Target: DUF4388 domain-containing protein from Calidithermus (possibly a single domain of it): MVISGNLKESPFQTLIGHFQDRTGVLELWNMPGLKDCKLWVKRGHLRCIEIGKEYIADPLKARDILLGIIAAREGAFELTYKEFKTPCDPALHWPLERVVTSLSLIEEDITLRTIEMPPPNVTYLISGDEGLLDLNNSFFWKRARPMLQHGATAEQIAKALGISLKLSCYYLARLEWLGAVKPAADVIEIEF

Starting nanobody, numbered sequentially along its chain: QVQLVESGGGLVQAGGSLRLSCAASGIIFSENTMAWYRQDPGKQRALVARIFSDDDIDYDDSVKGRFTISRDNAKNTVHLQMNSLKPEDTAVYYCNAITEPSFEEYWGQGTQVTVSS

Computed backbone of the complex, before any changes:
């Protein structure tokens, strides 16, 4: 079975509700500022994101791609219900509806400005407050921490990790709120 | 703190069988994807079989019908039953786990499988 349409009339969040625990491929194209992609979904779980002939295995890049699609207001889609052998290695196994719901809340936070976004060009450093949080499960923290040890801006982190500036700024803002990082001007280094 | 320990490798004649086992410890209340990879000398590790948390299974085409992956979630173990072994199956076999949804990857130390002709 094939379902075709437009994101303007059927937003992505509504569209993914058709998967529930079904299996198929969602193709998306003509989204302004976004690359065409395929989402490979098995029993409601995202297995692969395909852009061109490449698969996105990095979970942070995968979240960034989904966030972009959630924010899209234009684009065409085609949903095909079919069985498939998972074509990517490694593969994701994300409950798609739950992940998209979580990312939609991030998009709302950004749109409604309920979190104060850092300037993209301000340098941040690790604040040295290691006891406050369990950061071991944060994809962003794990990847950005080596840069933040020496000082990094949201723009530099976005470029290095291959993610949008919007997502980089959002996660940096969260790290600041949690006390893990501060602007470099607010941190005193010990000099020898 | 996560450890994956393989066992069951060894020397076997062509046409024989082996059962590889992988015991996991240090994983607390996580659903995960478990897999077996092989590594030939001088080559990168290649997927042999994987089983997702919903029991969906992928096999490499070269082992389909001969190998069977299975999992016991209560014991935190995964197995690879290897039947109709060929000399080409000679490799180091690694247990792999990827946690869901955190996508943390863990590897065992490997177990040698040698199939003599």
């Amino acid at each position: 079975m094939v379902i075709s349409g437009n994101l303007k009339e059927s937003p992505f969040q509504t569209l993914i509700g058709h998967f529930q625990d079904r299996t198929g491929v969602l193709e998306l194209w003509n989204m302004p500022g976004l690359k065409d992609c395929k989402l490979w979904v098995k029993r409601g779980h995202l297995r692969c994101i395909e852009i061109g002939k490449e698969y996105i295995a990095d979970p942070l890049k995968a979240r960034d791609i989904l966030l972009g699609i959630i924010a899209a207001r234009e684009g065409a889609f085609e949903l095909t219900y079919k069985e498939f052998k998972t074509p990517c290695d490694p593969a994701l196994h994300w409950p798609l509806e739950r992940v998209v719901t979580s990312l939609s809340l991030i998009e709302e936070d950004i749109t409604l400005r309920t979190i104060e976004m850092p300037p993209p060009n301000v340098t941040y450093l690790i604040s040295g407050d290691e006891g406050l949080l369990d950061l071991n499960n944060s994809f962003f923290w794990k990847r950005a921490r080596p840069m933040l040890q020496h000082g990094a801006t949201a723009e530099q982190i976005a470029k290095a990790l291959g993610i949008s500036l919007k997502l980089s700024c959002y996660y940096l803002a969260r790290l600041e709120w949690l006390g893990a990082v501060k602007p470099a001007a607010d941190v005193i280094e010990i000099e020898f | 703190q996560v450890q994956l320990v393989e066992s069951g490798g060894g020397l076997v004649q062509a046409g024989g069988s082996l059962r590889l086992s992988c015991a996991a410890s240090g994983i607390i209340f996580s659903e995960n994807t478990m897999a077996w990879y092989r590594q030939d000398p001088g080559k990168q590790r290649a997927l042999v079989a994987r089983i997702f948390s919903d029991d969906d299974i992928d096999y490499d085409d070269s082992v389909k019908g001969r190998f069977t992956i299975s999992r016991d979630n209560a014991k935190n173990t995964v197995h690879l039953q290897m039947n109709s072994l060929k000399p080409e199956d000679t490799a180091v076999y690694y247990c792999n786990a990827i946690t869901e949804p955190s996508f943390e990857e863990y590897w065992g130390q490997g177990t040698q499988v040698t199939v003599s002709s």

All structures here, and every gain, loss or tie, are computed predictions rather than measurements.

## Mutant 1

Q: What does S102T do in the binder's CDR3?

A: The model finds binding more likely. Serine only grazes target F139, whereas threonine rests against target L135. Its extra methyl may suit this hydrophobic patch, although binder S53 and D54 lose bonds to target H93 and R47, respectively. This becomes the working design.

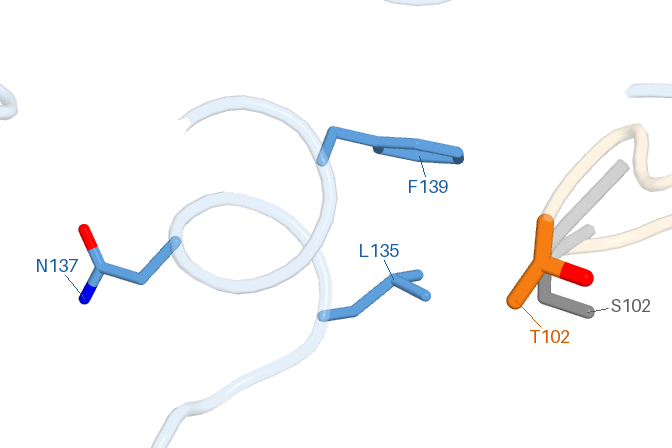
S102T near target L135 and F139, with the old side chain gray, the new one orange and target residues blue. These views use one predicted model apiece and draw its polar contacts as dashes; a bond that most other predictions lack is treated as absent in the text.

## Mutant 2

Q: How does D58H fare in CDR2?

A: It is far less likely to bind, by the model, and is dropped. Aspartate hydrogen-bonds to target T86; histidine makes no lasting contact, and the binder docks differently. A small, acidic hydrogen-bond acceptor seems important here.

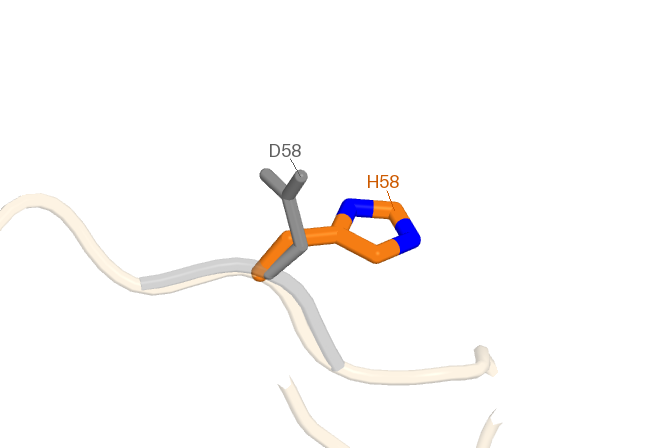
D58H, with the old binder superimposed on the new pose.

## Mutant 3

Q: What about R50Y+P101I+F103L, spanning CDR2 and CDR3?

A: Binding becomes much less likely in the model, which cannot place the mutant reliably. Binder R50 normally pairs with target D89 and hydrogen-bonds to the C88 backbone. Losing its charge is a plausible cause, but binder P101 and F103 also contact the target. The working design stays.

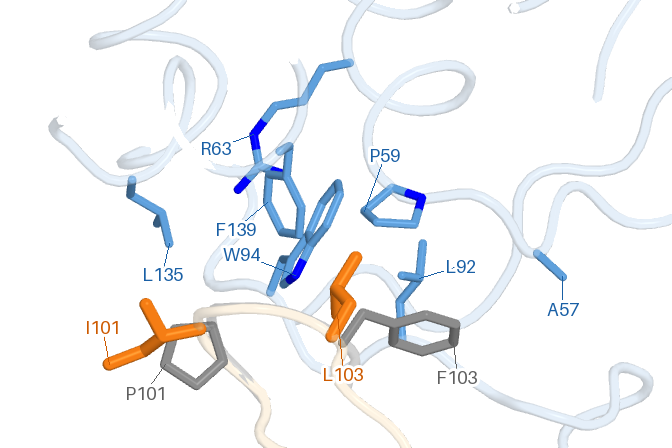
F103L and P101I overlaid on the earlier pose, near target P59, L92 and L135.

## Mutant 4

Q: What follows from N32S+P101W+F103Q, in CDR1 and CDR3?

A: This mutant is predicted to be more likely to bind and becomes the working design. Proline touches target L135, while the broader tryptophan reaches target P95 and V99. Glutamine keeps phenylalanine's contacts with target P59 and L92 but gives up P90 and A91. Binder T102 leaves L135, and position 32 has no steady contact either way. Tryptophan's nonpolar surface may help, but no change is isolated.

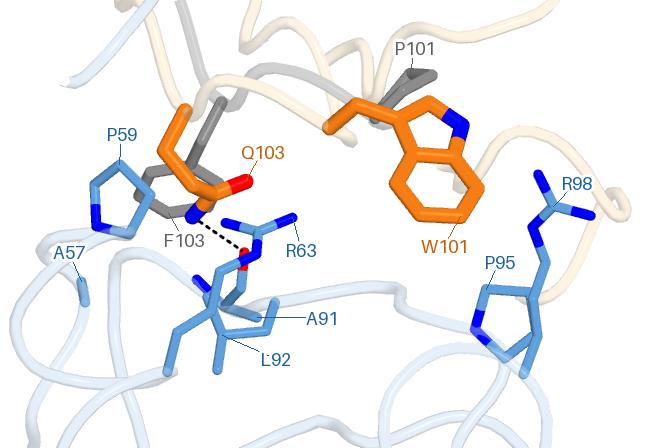
F103Q and P101W near target P59, L92 and P95.

## Mutant 5

Q: How does E31K+F52Y+T99I+E105N, across all three CDRs, compare?

A: The computed likelihood of binding rises, and these changes are carried forward. Only position 52 steadily touches the target: tyrosine keeps the ring's packing against target R47, A91 and H93 and adds a hydrogen bond to R47. Binder W101 gains a backbone hydrogen bond to target R63, while binder R50 loses its bond to C88. The new hydroxyl may contribute, though indirect effects of the other changes remain possible.

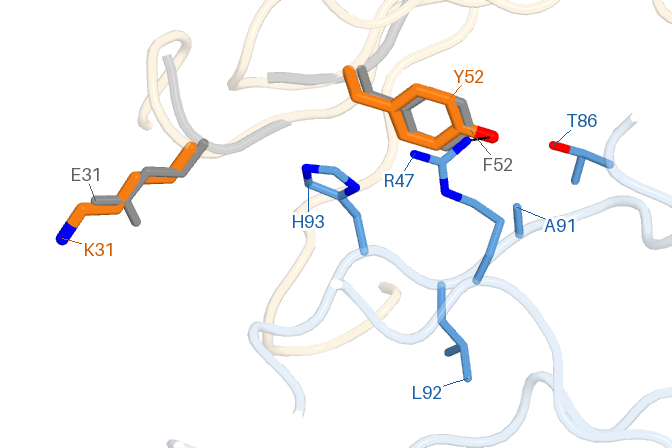
F52Y and E31K, with target R47, A91 and H93.

## Mutant 6

Q: What happens with R50G+Y52F+D56S+E104D?

A: Modelled binding is far less likely, with no dependable pose, so it is set aside. Glycine and serine remove the charges that pair binder R50 with target D89 and binder D56 with target R43 and R47. The shorter aspartate at 104 might also miss target K142. Phenylalanine at 52 works in earlier designs, making it a weaker suspect.

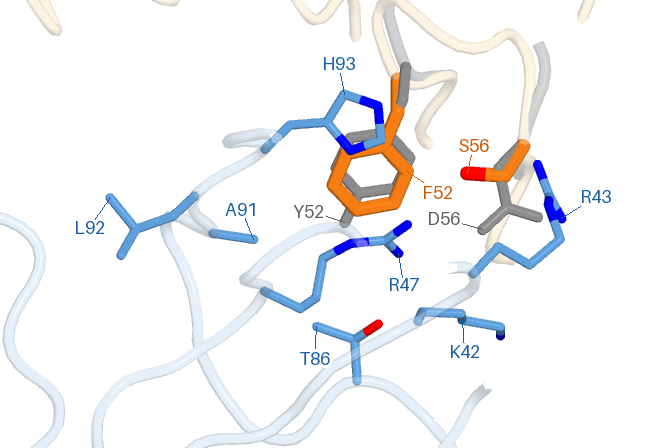
Y52F and D56S overlaid on the earlier pose, near target R43, R47 and H93.

## Mutant 7

Q: Where does S53I+D54N+E100D+T102I lead?

A: To a mutant much less likely to bind, by the model; its placement is uncertain and it is discarded. Asparagine cannot keep binder D54's salt bridge to target R43. Shortening binder E100 may disturb its contacts with target H93 and W94, and the isoleucines add bulk beside target H93 and F139. Any of these could matter.

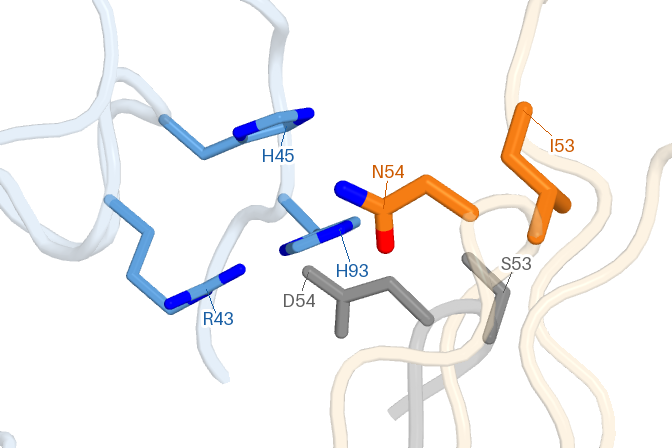
D54N and S53I near target R43, H45 and H93.

## Mutant 8

Q: What is the effect of Y52A+D54Y+T102M?

A: The predicted chance of binding falls sharply, and no clear complex emerges. Alanine removes the ring lying against target R47, A91 and H93, tyrosine removes the charge facing target R43, and methionine lengthens the side chain beside target F139. The CDR2 losses probably hurt, and nothing is kept.

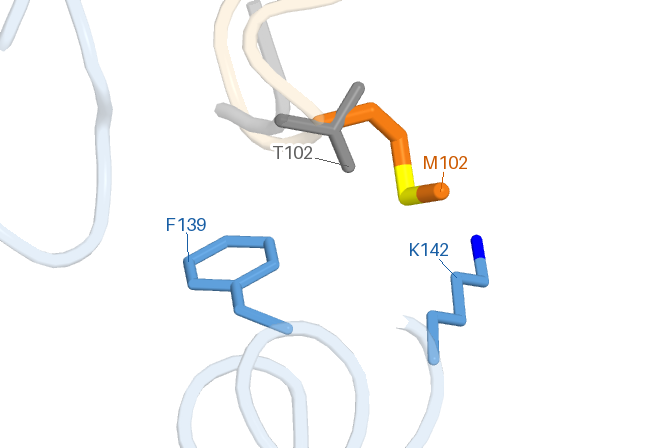
T102M overlaid on the earlier pose, near target F139 and K142.

## Mutant 9

Q: And D58N+E100M+W101E?

A: The model rates it far less likely to bind. Binder D58's links to target R47 and T86 give way to a glancing contact with D89. Methionine only brushes target H93 and W94, which binder E100 holds, and glutamate loses binder W101's packing on target V99 and L135. Binder Y37 also releases target D89. New CDR2 contacts apparently cannot compensate, so the working design stands.

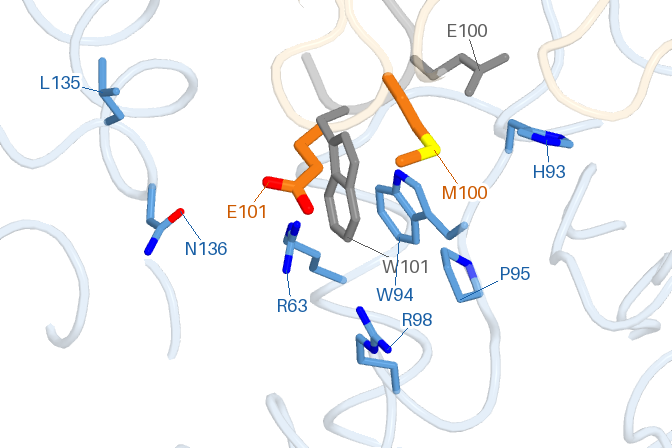
W101E and E100M near target R63, H93, W94 and L135.

## Mutant 10

Q: How does R50M+Y52L+Y59L+T102I do?

A: It is judged much less likely to bind, lacks a trustworthy modelled pose and is dropped. Methionine offers arginine's flexibility without its charge for target D89, and leucine at 52 lacks the ring and hydroxyl that meet target R47. These seem likelier causes than replacing binder Y59, which only skims target K85, though T102I may contribute.

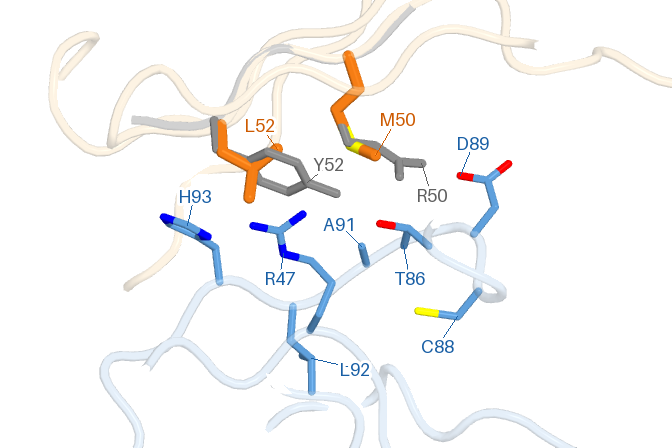
Y52L and R50M overlaid on the earlier pose, near target R47, D89 and H93.

## Mutant 11

Q: What does R50I+Y52F+E104P produce?

A: Binding is computed to be far less likely, and the docking is unresolved. The changes remove the groups that form salt bridges to target D89 and K142 and the side-chain hydrogen bond to target R47. Proline may also constrain CDR3. The mutant is not retained.

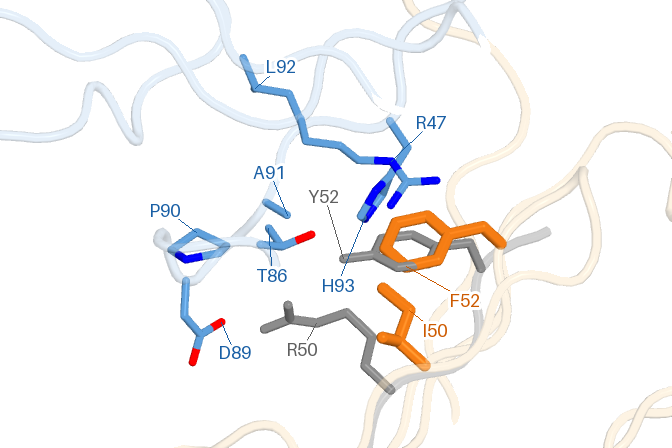
Y52F and R50I near target R47, D89 and H93.

## Mutant 12

Q: What does Q103L do alone in CDR3?

A: It makes binding less likely, by the model, so glutamine stays. Both side chains lie against target P59 and L92, but leucine loses the hydrogen bond that glutamine has by now formed to the target's A91 backbone. That bond probably explains the difference.

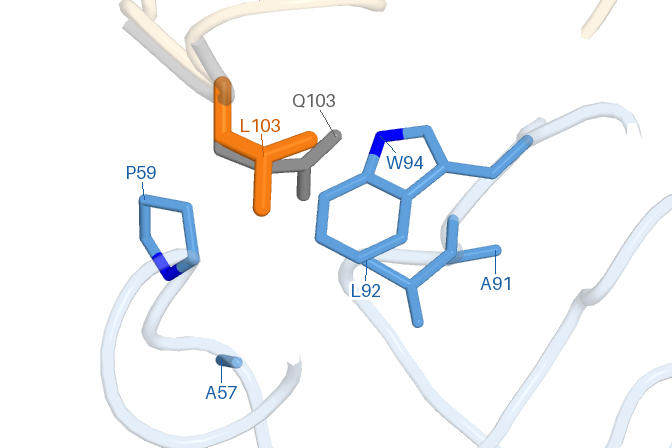
Q103L near target P59, A91 and L92.

## Mutant 13

Q: How about D56E in CDR2?

A: The predicted likelihood of binding is essentially unchanged, and aspartate is retained. Glutamate still pairs with target R43 but misses R47, and binder D54 loses its bridge to R43. Keeping a negative charge beside these arginines may matter more than the exact pairing.

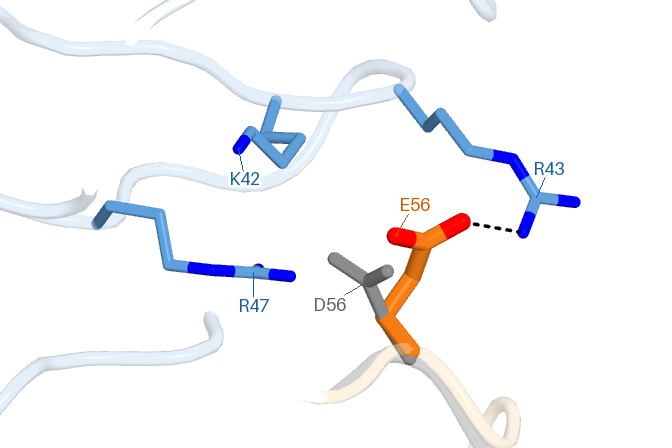
D56E near target K42, R43 and R47.

## Mutant 14

Q: What comes of Y52I by itself?

A: The model finds binding far less likely and settles on no reliable arrangement. Branched isoleucine presumably cannot reproduce the flat ring's fit against target R47, A91 and H93. Since phenylalanine is tolerated earlier, the ring seems more important than the hydroxyl. Tyrosine stays.

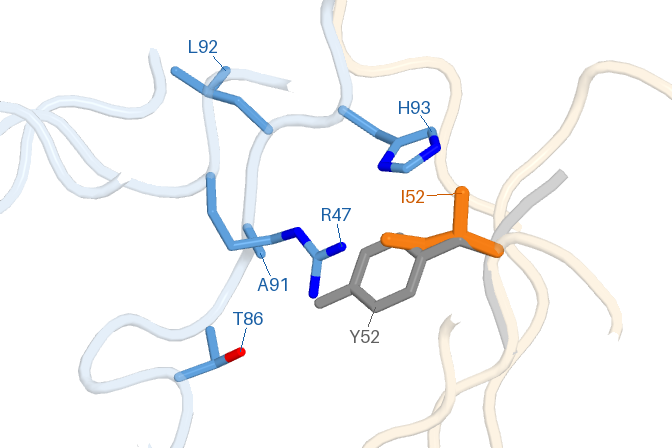
Y52I overlaid on the earlier pose, near target R47, A91 and H93.

## Mutant 15

Q: What results from T33N+R50L+D56R+E104R?

A: This mutant is much less likely to bind, by the model, and cannot be positioned with confidence. The new arginines would face target R43, R47 and K142, probably turning attraction into repulsion, while leucine cannot form a salt bridge with target D89. Binder T33 only grazes target H93. None of these changes is adopted.

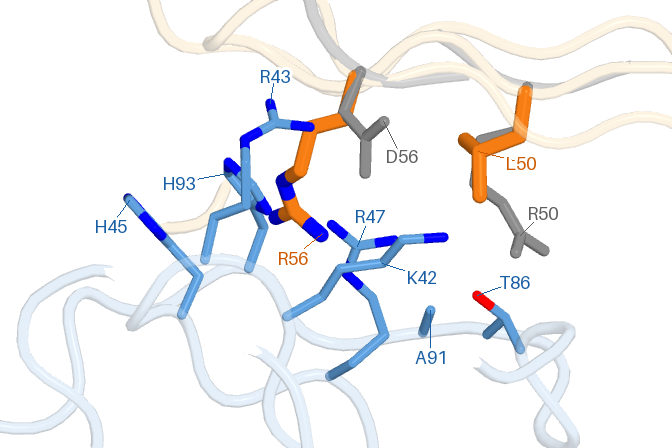
D56R and R50L overlaid on the earlier pose, near target K42, R43 and R47.

## What the target favors

The best design is mutant 5, predicted to be far more likely to bind than the start. It carries E31K+N32S+F52Y+T99I+P101W+S102T+F103Q+E105N: QVQLVESGGGLVQAGGSLRLSCAASGIIFSKSTMAWYRQDPGKQRALVARIYSDDDIDYDDSVKGRFTISRDNAKNTVHLQMNSLKPEDTAVYYCNAIIEWTQENYWGQGTQVTVSS

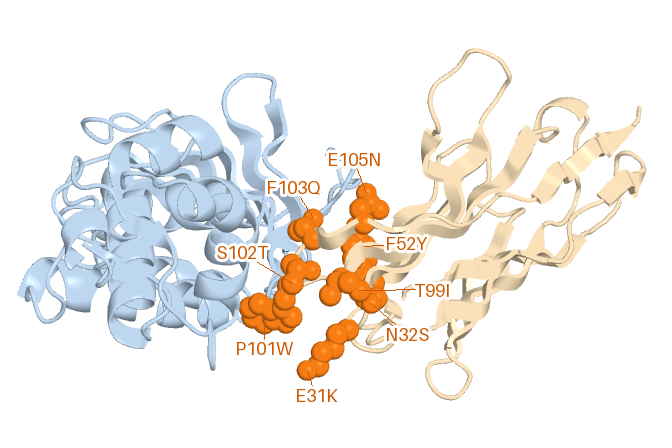
The final complex, with the target pale blue, the binder pale orange and side chains that differ from the start as orange spheres.

The predictions favor an aromatic ring at binder position 52 against target R47, A91 and H93, surrounded by complementary charges. Binder D54, D56 and D58 meet target R43 and R47, with glutamate tolerated at 56. Binder R50 and Y37 hold target D89, while binder D61 and E104 pair with target K85 and K142.

In CDR3, they favor E100 beside target H93 and W94, tryptophan at 101 over target V99 and L135, threonine at 102 by target F139, and glutamine at 103 for both packing and hydrogen bonding.

They disfavor losing the ring at 52, histidine at 58 and leucine at 103. Removing R50's charge or reversing the acidic charges also looks risky, though those changes appear only in combination with others.